# Side-chain swaps in a nanobody against a GOLD domain protein

The nanobody covered a surface of β-strands on a GOLD domain-containing protein from Flavobacteriaceae, where aromatic and aliphatic side chains lay among acidic ones. Every structure and binding outcome here came from computation, and none was measured.

Target: MKKLFFFVFILYSFWSCSLGDDTDSFNYEFVPIENVTIADTLVLDAVHTVVYSYYRPTSCHGFHDLYYSAEDNERTVAVINAVYDNSDCEPLEENSDNLIERTFNFKPLNTGTYVFKFWQGLDENDEDQYLVFEIPVED

Starting nanobody: QLQLVESGGGLVQAGGSMRLSCAASGSSFVPAMGWHRQAPGKQRELVAAILSDITYYDDSVKGRFTISRDNTKNTVYLQMNSLKVEDTAVYYCARSGSLNGPANYWGQGTQVTVSS

Backbone model:
Amino acid sequence: MKKLFFFVFILYSFWSCSLGDDTDSFNYEFVPIENVTIADTLVLDAVHTVVYSYYRPTSCHGFHDLYYSAEDNERTVAVINAVYDNSDCEPLEENSDNLIERTFNFKPLNTGTYVFKFWQGLDENDEDQYLVFEIPVED
Amino acid sequence: QLQLVESGGGLVQAGGSMRLSCAASGSSFVPAMGWHRQAPGKQRELVAAILSDITYYDDSVKGRFTISRDNTKNTVYLQMNSLKVEDTAVYYCARSGSLNGPANYWGQGTQVTVSS
Repeated sequence: MKKLFFFVFILYSFWSCSLGDDTDSFNYEFVPIENVTIADTLVLDAVHTVVYSYYRPTSCHGFHDLYYSAEDNERTVAVINAVYDNSDCEPLEENSDNLIERTFNFKPLNTGTYVFKFWQGLDENDEDQYLVFEIPVED
Repeated sequence: QLQLVESGGGLVQAGGSMRLSCAASGSSFVPAMGWHRQAPGKQRELVAAILSDITYYDDSVKGRFTISRDNTKNTVYLQMNSLKVEDTAVYYCARSGSLNGPANYWGQGTQVTVSS
């Protein structure tokens, strides 16, 4: 038992040091979602995999997190990238080599219709654009 | 349409505190938000920003100012403590696509005056 606690403490300390000291300065930004695949109908209490994709904008962009907001049956989703500061960043072409595909799971706990809004950037009037899916739940 | 409305500005003595609010309406998505300020004769500068739960502060306000967000109210706050005469400026709420990037929407601004 004492040796196990010692190993856990060392691993925890290493993890903390790695996160604190090696982190470069980052900017963080939302990146437009390109495509989404989601079921046409959801089953109550069942887990559904949602597939989304976005183009990696520059050689300095990496996935950080998914913004996910839930209000009643409405879900708003946006991609957050971390972007290195002070690096020479190359713009990337919007092609299959630079298309990032990721997933999240969704489990409906209510009947009715869910509204998913996947953020796609700003239009020419600086207004938010969304891919919108209105998906009924059946039991 | 996105609308940004600042409130909470006014006159305060040096060493005092003030809280600014920025209500966003016309969007359910609360993106990267920031507070900028413009003092007389100076350029507008970013003071604090928030993206999701990630925050940024200019060095001149670290430890004195706190940015926060209430997503249920689509409102961003700037708590300003230990105010200095140098903090006197018009404070603007702004929306950005990134934490430290250029703003693409601006509020009308609210005056903060710190008297000695």

Numbering is sequential along each chain and follows no antibody scheme. Each design was made from, and compared with, the best one so far, called the template.

## N to D at position 104

In the binder's CDR3 loop, N104 only grazed target L122 and D126. With aspartate there, predicted affinity was severely compromised, and the template stayed. The variant could not be placed reliably, so repulsion from the target's acidic D126 was only a plausible explanation.

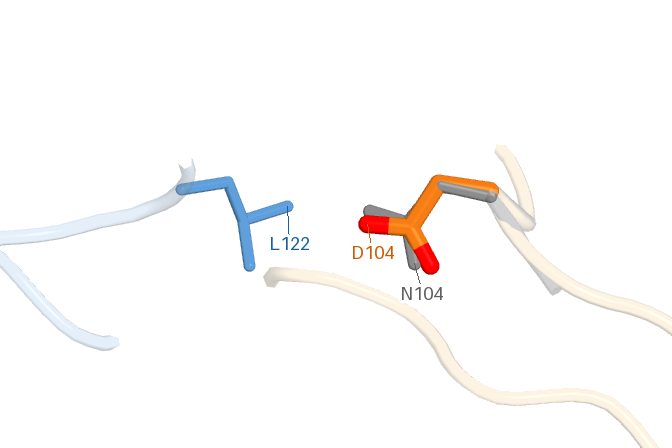
N to D at position 104, overlaid on the template's pose, with the old side chain gray, the new one orange and target L122 blue. Only one of the repeated predictions is pictured each time, with dashes for its possible hydrogen bonds; the text goes by what most predictions agree on, which may be fewer bonds.

## L to Y at position 51

L51, in CDR2, rested against target Y28, E29, F30 and I80. Per the model, tyrosine probably impaired recognition greatly, and it was dropped. No dependable binding arrangement emerged; the larger, rigid ring may not have fitted where leucine did.

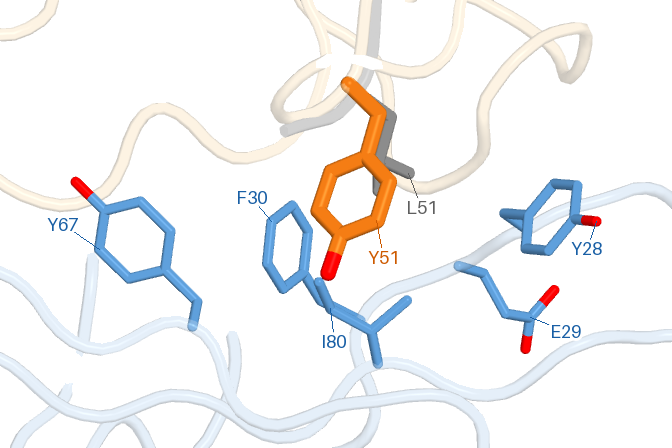
L to Y at position 51, overlaid on the template's pose among target Y28, E29, F30, Y67 and I80.

## G to V at position 97

G97, in CDR3, formed a backbone-to-backbone hydrogen bond with target F30. The valine variant was predicted to bind far better and became the template. Valine kept that bond and added packing against target W119 and L122, probably burying hydrophobic surface that glycine had left uncovered.

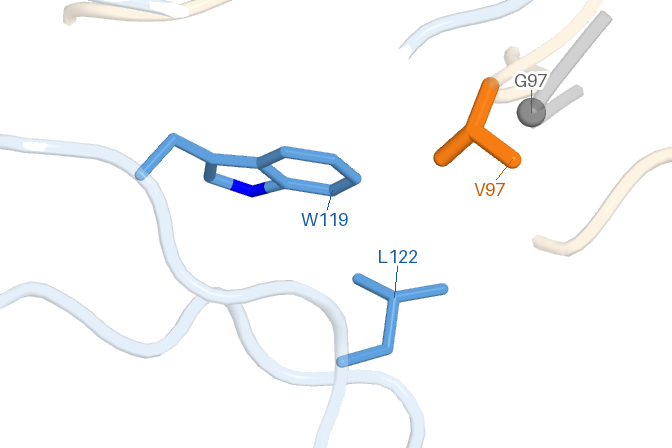
G to V at position 97, with target W119 and L122.

## P to A at position 102

P102, in CDR3, had no consistent contact with the target. The computed verdict on alanine was essentially no change in binding, and proline stayed. Alanine found no partner either, which likely explained the indifference.

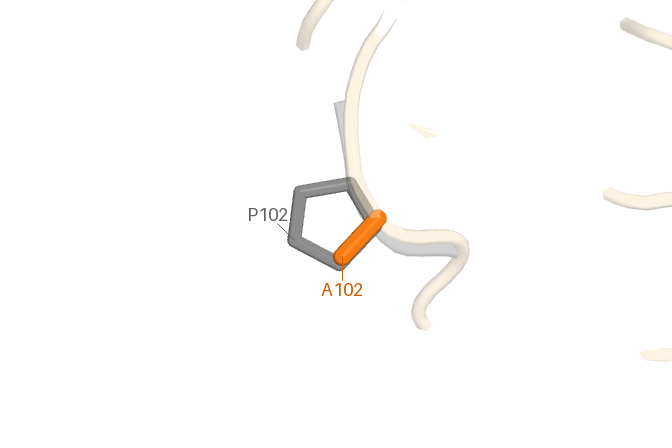
P to A at position 102, with no target residue near enough to draw.

## S to N at position 28, G to T at 101, Y to H at 105

S28, in CDR1, brushed target E74 and K117. In CDR3, G101 brushed target N27, while Y105 lay against target D126 and hydrogen-bonded to its backbone. In the prediction, these swaps rendered the binder far less sticky, and the template was retained.

The binder shifted. Its N28 hydrogen-bonded to target E74 and the Y67 backbone, its H105 to target E127, and its N104 to the target's D126 backbone; T101 had no lasting partner. Binder V97 now leaned on target F30 but lost their backbone bond, while binder F29 and L51 left target T76 and I80, respectively. These losses may have outweighed the new bonds, though no single swap could be blamed.

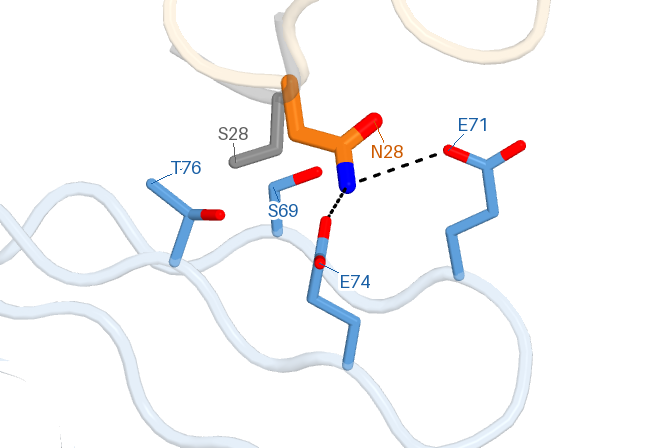
S to N at position 28, with the old binder overlaid on the new pose near target S69, E71, E74 and T76.

## V to I at position 30, S to M at 52, Y to H at 105

Binder V30, in CDR1, had no regular partner, S52 in CDR2 skimmed target I80, and Y105 still held target D126. Predicted affinity improved, and all three swaps entered the template. M52 packed against target I80, whereas neither I30 nor H105 made steady contact in this model. The added hydrophobic packing was a likely contributor, although this design did not isolate it.

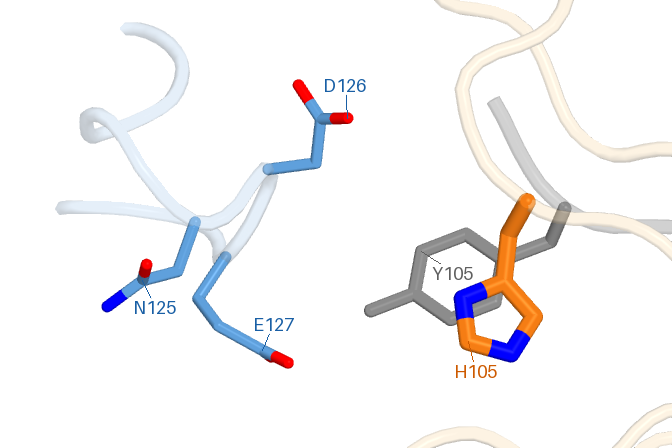
Y to H at position 105, with target N125, D126 and E127.

## M to G at position 52

The template's M52 lay against target I80. According to the model, glycine probably weakened recognition, so methionine stayed. Glycine lost the contact, supporting the inference that methionine's nonpolar side chain was useful there.

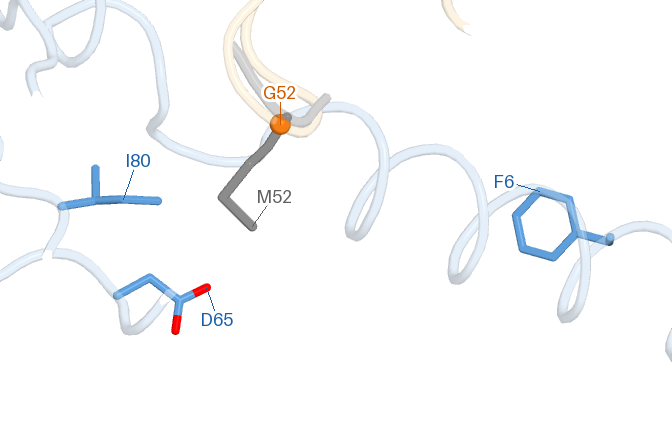
M to G at position 52, with target F6, D65 and I80.

## S to Y at position 28

Binder S28 made only glancing contact with target Y67, E71 and K117. The tyrosine variant was expected to bind about equally and was not adopted. Its ring settled on nothing, suggesting that extra bulk alone offered little here.

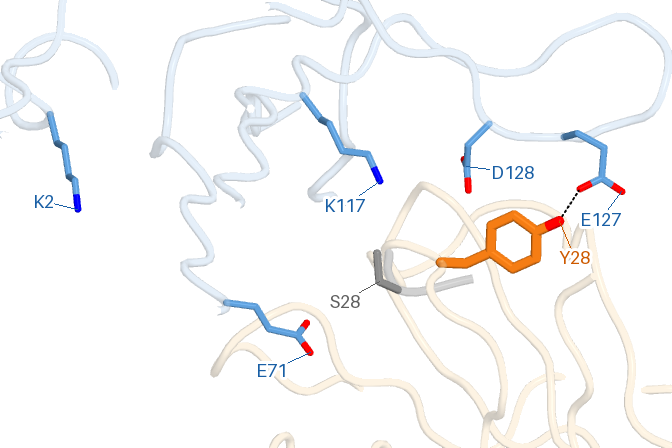
S to Y at position 28, with target K2, E71, K117, E127 and D128.

## S to R at position 28, F to N at 29, N to Y at 100

Beside the lightly engaged S28, binder F29 nestled among target F30, Y67, T76, A78 and W119. N100, in CDR3, hydrogen-bonded to target N27. The modelled result was little change in binding, and the template stayed.

Binder N29 merely grazed target Y67, but R28 formed a salt bridge with target E71 and hydrogen bonds with S69 and T76, packing against them too. Binder Y100 lay on target N27 and kept a backbone bond to it. Binder I30 also gained target F30 and W119, and binder P31 gained target Y67. These gains may have offset the missing aromatic ring.

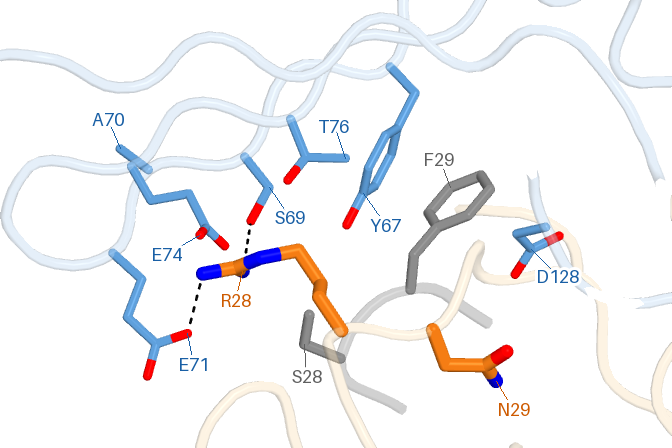
S to R at position 28 and F to N at 29, near target Y67, S69, E71 and T76.

## L to D at position 51, R to N at 95, V to I at 97

Binder L51 touched target Y28, F30 and I80, and R95 in CDR3 formed a salt bridge with target D128. Binder V97 held target F30, W119 and L122. Computed affinity fell sharply, and the swaps were discarded. No trustworthy pose was obtained. Placing a charge on hydrophobic surface and removing a salt bridge were both plausible costs, but the swaps' effects could not be separated.

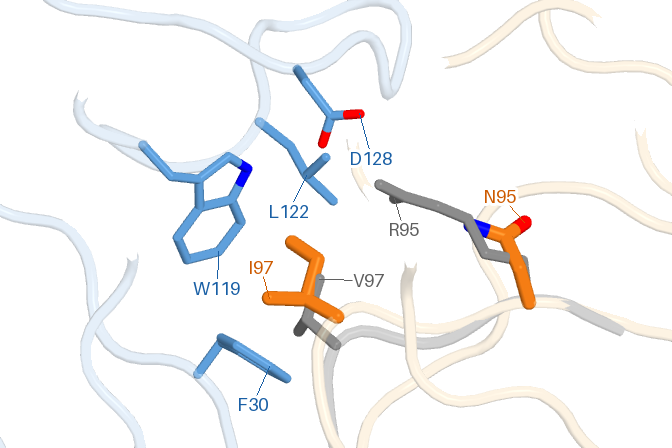
V to I at position 97 and R to N at 95, overlaid on the template's pose with target F30, W119, L122 and D128.

## P to L at position 31

P31, in CDR1, rested on target F30. Per the model, leucine probably enhanced recognition, and it joined the template. It reached target W119 as well as F30, while binder F29 gained target Y130. The longer side chain apparently covered this aromatic patch more fully.

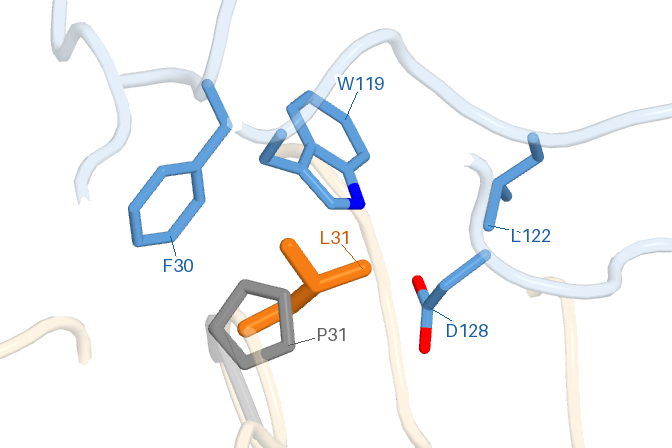
P to L at position 31, with target F30, W119, L122 and D128.

## V to M at position 97

Binder V97 bonded to the target's F30 backbone and packed against its W119 and L122. The methionine variant was predicted to bind about as well, and valine stayed. Methionine preserved those contacts, although binder N104 slipped off target D126. Either nonpolar side chain seemed able to cover the patch.

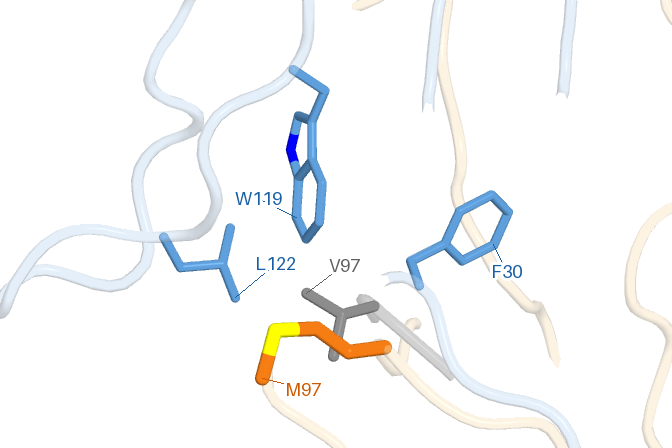
V to M at position 97, with target F30, W119 and L122.

## S to D at position 27, L to P at 31, L to V at 99

In CDR1, S27 skimmed target D128, and L31 covered target F30 and W119. L99, in CDR3, lay on target Y28, their backbones hydrogen-bonded. The prediction was a far worse binder, so the template stood.

Binder D27 put a negative charge near target D128, and P31 fell short of target W119. Binder V99 kept the backbone bond but lost the packing. Binder H105 also lost a bond to the target's D126 backbone that it made in the template. Repulsion and thinner packing probably combined.

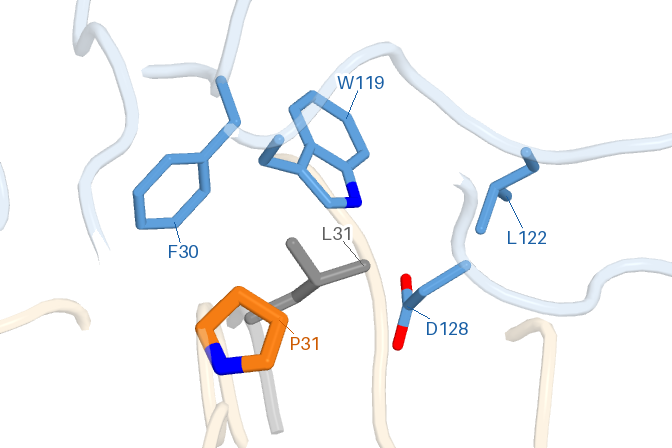
L to P at position 31, with target F30, W119, L122 and D128.

## L to Y at position 31

Binder L31 spanned target F30 and W119. In the model, tyrosine made the binder less sticky, and leucine was kept. Tyrosine only brushed target F30 and D128, and binder H105 lost its bond to the target's D126 backbone. Shape seemed to matter more than size here.

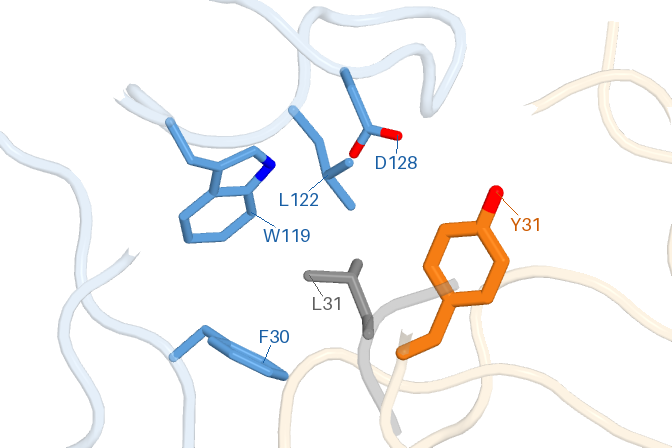
L to Y at position 31, with target F30, W119, L122 and D128.

## S to N at position 27

Binder S27 scarcely reached target D128. With asparagine, predicted affinity was essentially unaltered, and serine stayed. Asparagine made no lasting contact, while binder F29 and N104 lost packing on target Y130 and D126, respectively. Those contacts were perhaps minor.

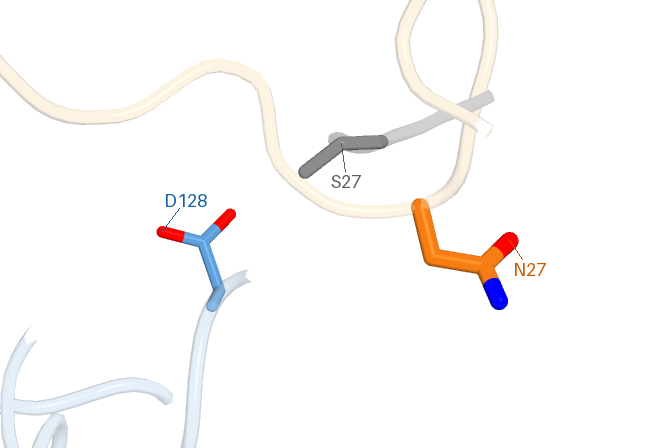
S to N at position 27, with target D128.

## What this target wants from a binder

The best design carried I30, L31, M52, V97 and H105. It was predicted to bind far better than the start, with a confidently modelled interface.

Final nanobody: QLQLVESGGGLVQAGGSMRLSCAASGSSFILAMGWHRQAPGKQRELVAAILMDITYYDDSVKGRFTISRDNTKNTVYLQMNSLKVEDTAVYYCARSVSLNGPANHWGQGTQVTVSS

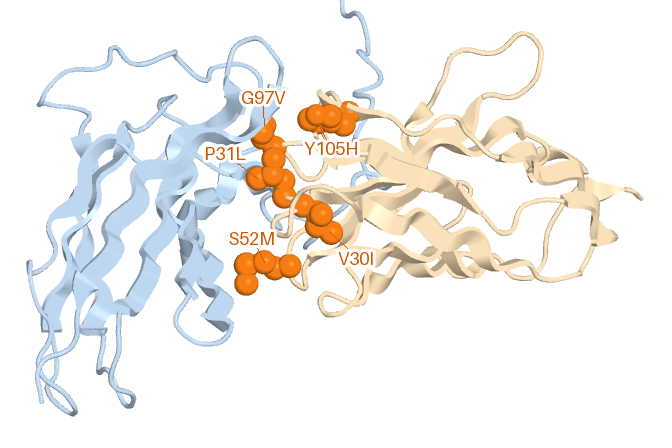
The final complex, with the target pale blue, the binder pale orange and side chains that differ from the start as orange spheres.

The predictions favored well-fitted nonpolar side chains on the binder: valine or methionine at 97 against target W119 and L122, leucine at 31 against F30 and W119, leucine at 51 against Y28, F30 and I80, and methionine at 52 against Y67 and I80. Binder F29 packed broadly, and its replacement was tolerated in a design that gained contacts elsewhere.

The favored interface also kept backbone bonds from binder positions 97 and 99 to target F30 and Y28, packing of binder I54 and L99 on target Y28, and the salt bridge from binder R95 to target D128, although none was tested alone.

The predictions disfavored tyrosine at binder positions 31 and 51, glycine at 52 and 97, and aspartate at 104. Aspartate at 27 or 51 was also suspect, but appeared only alongside other swaps.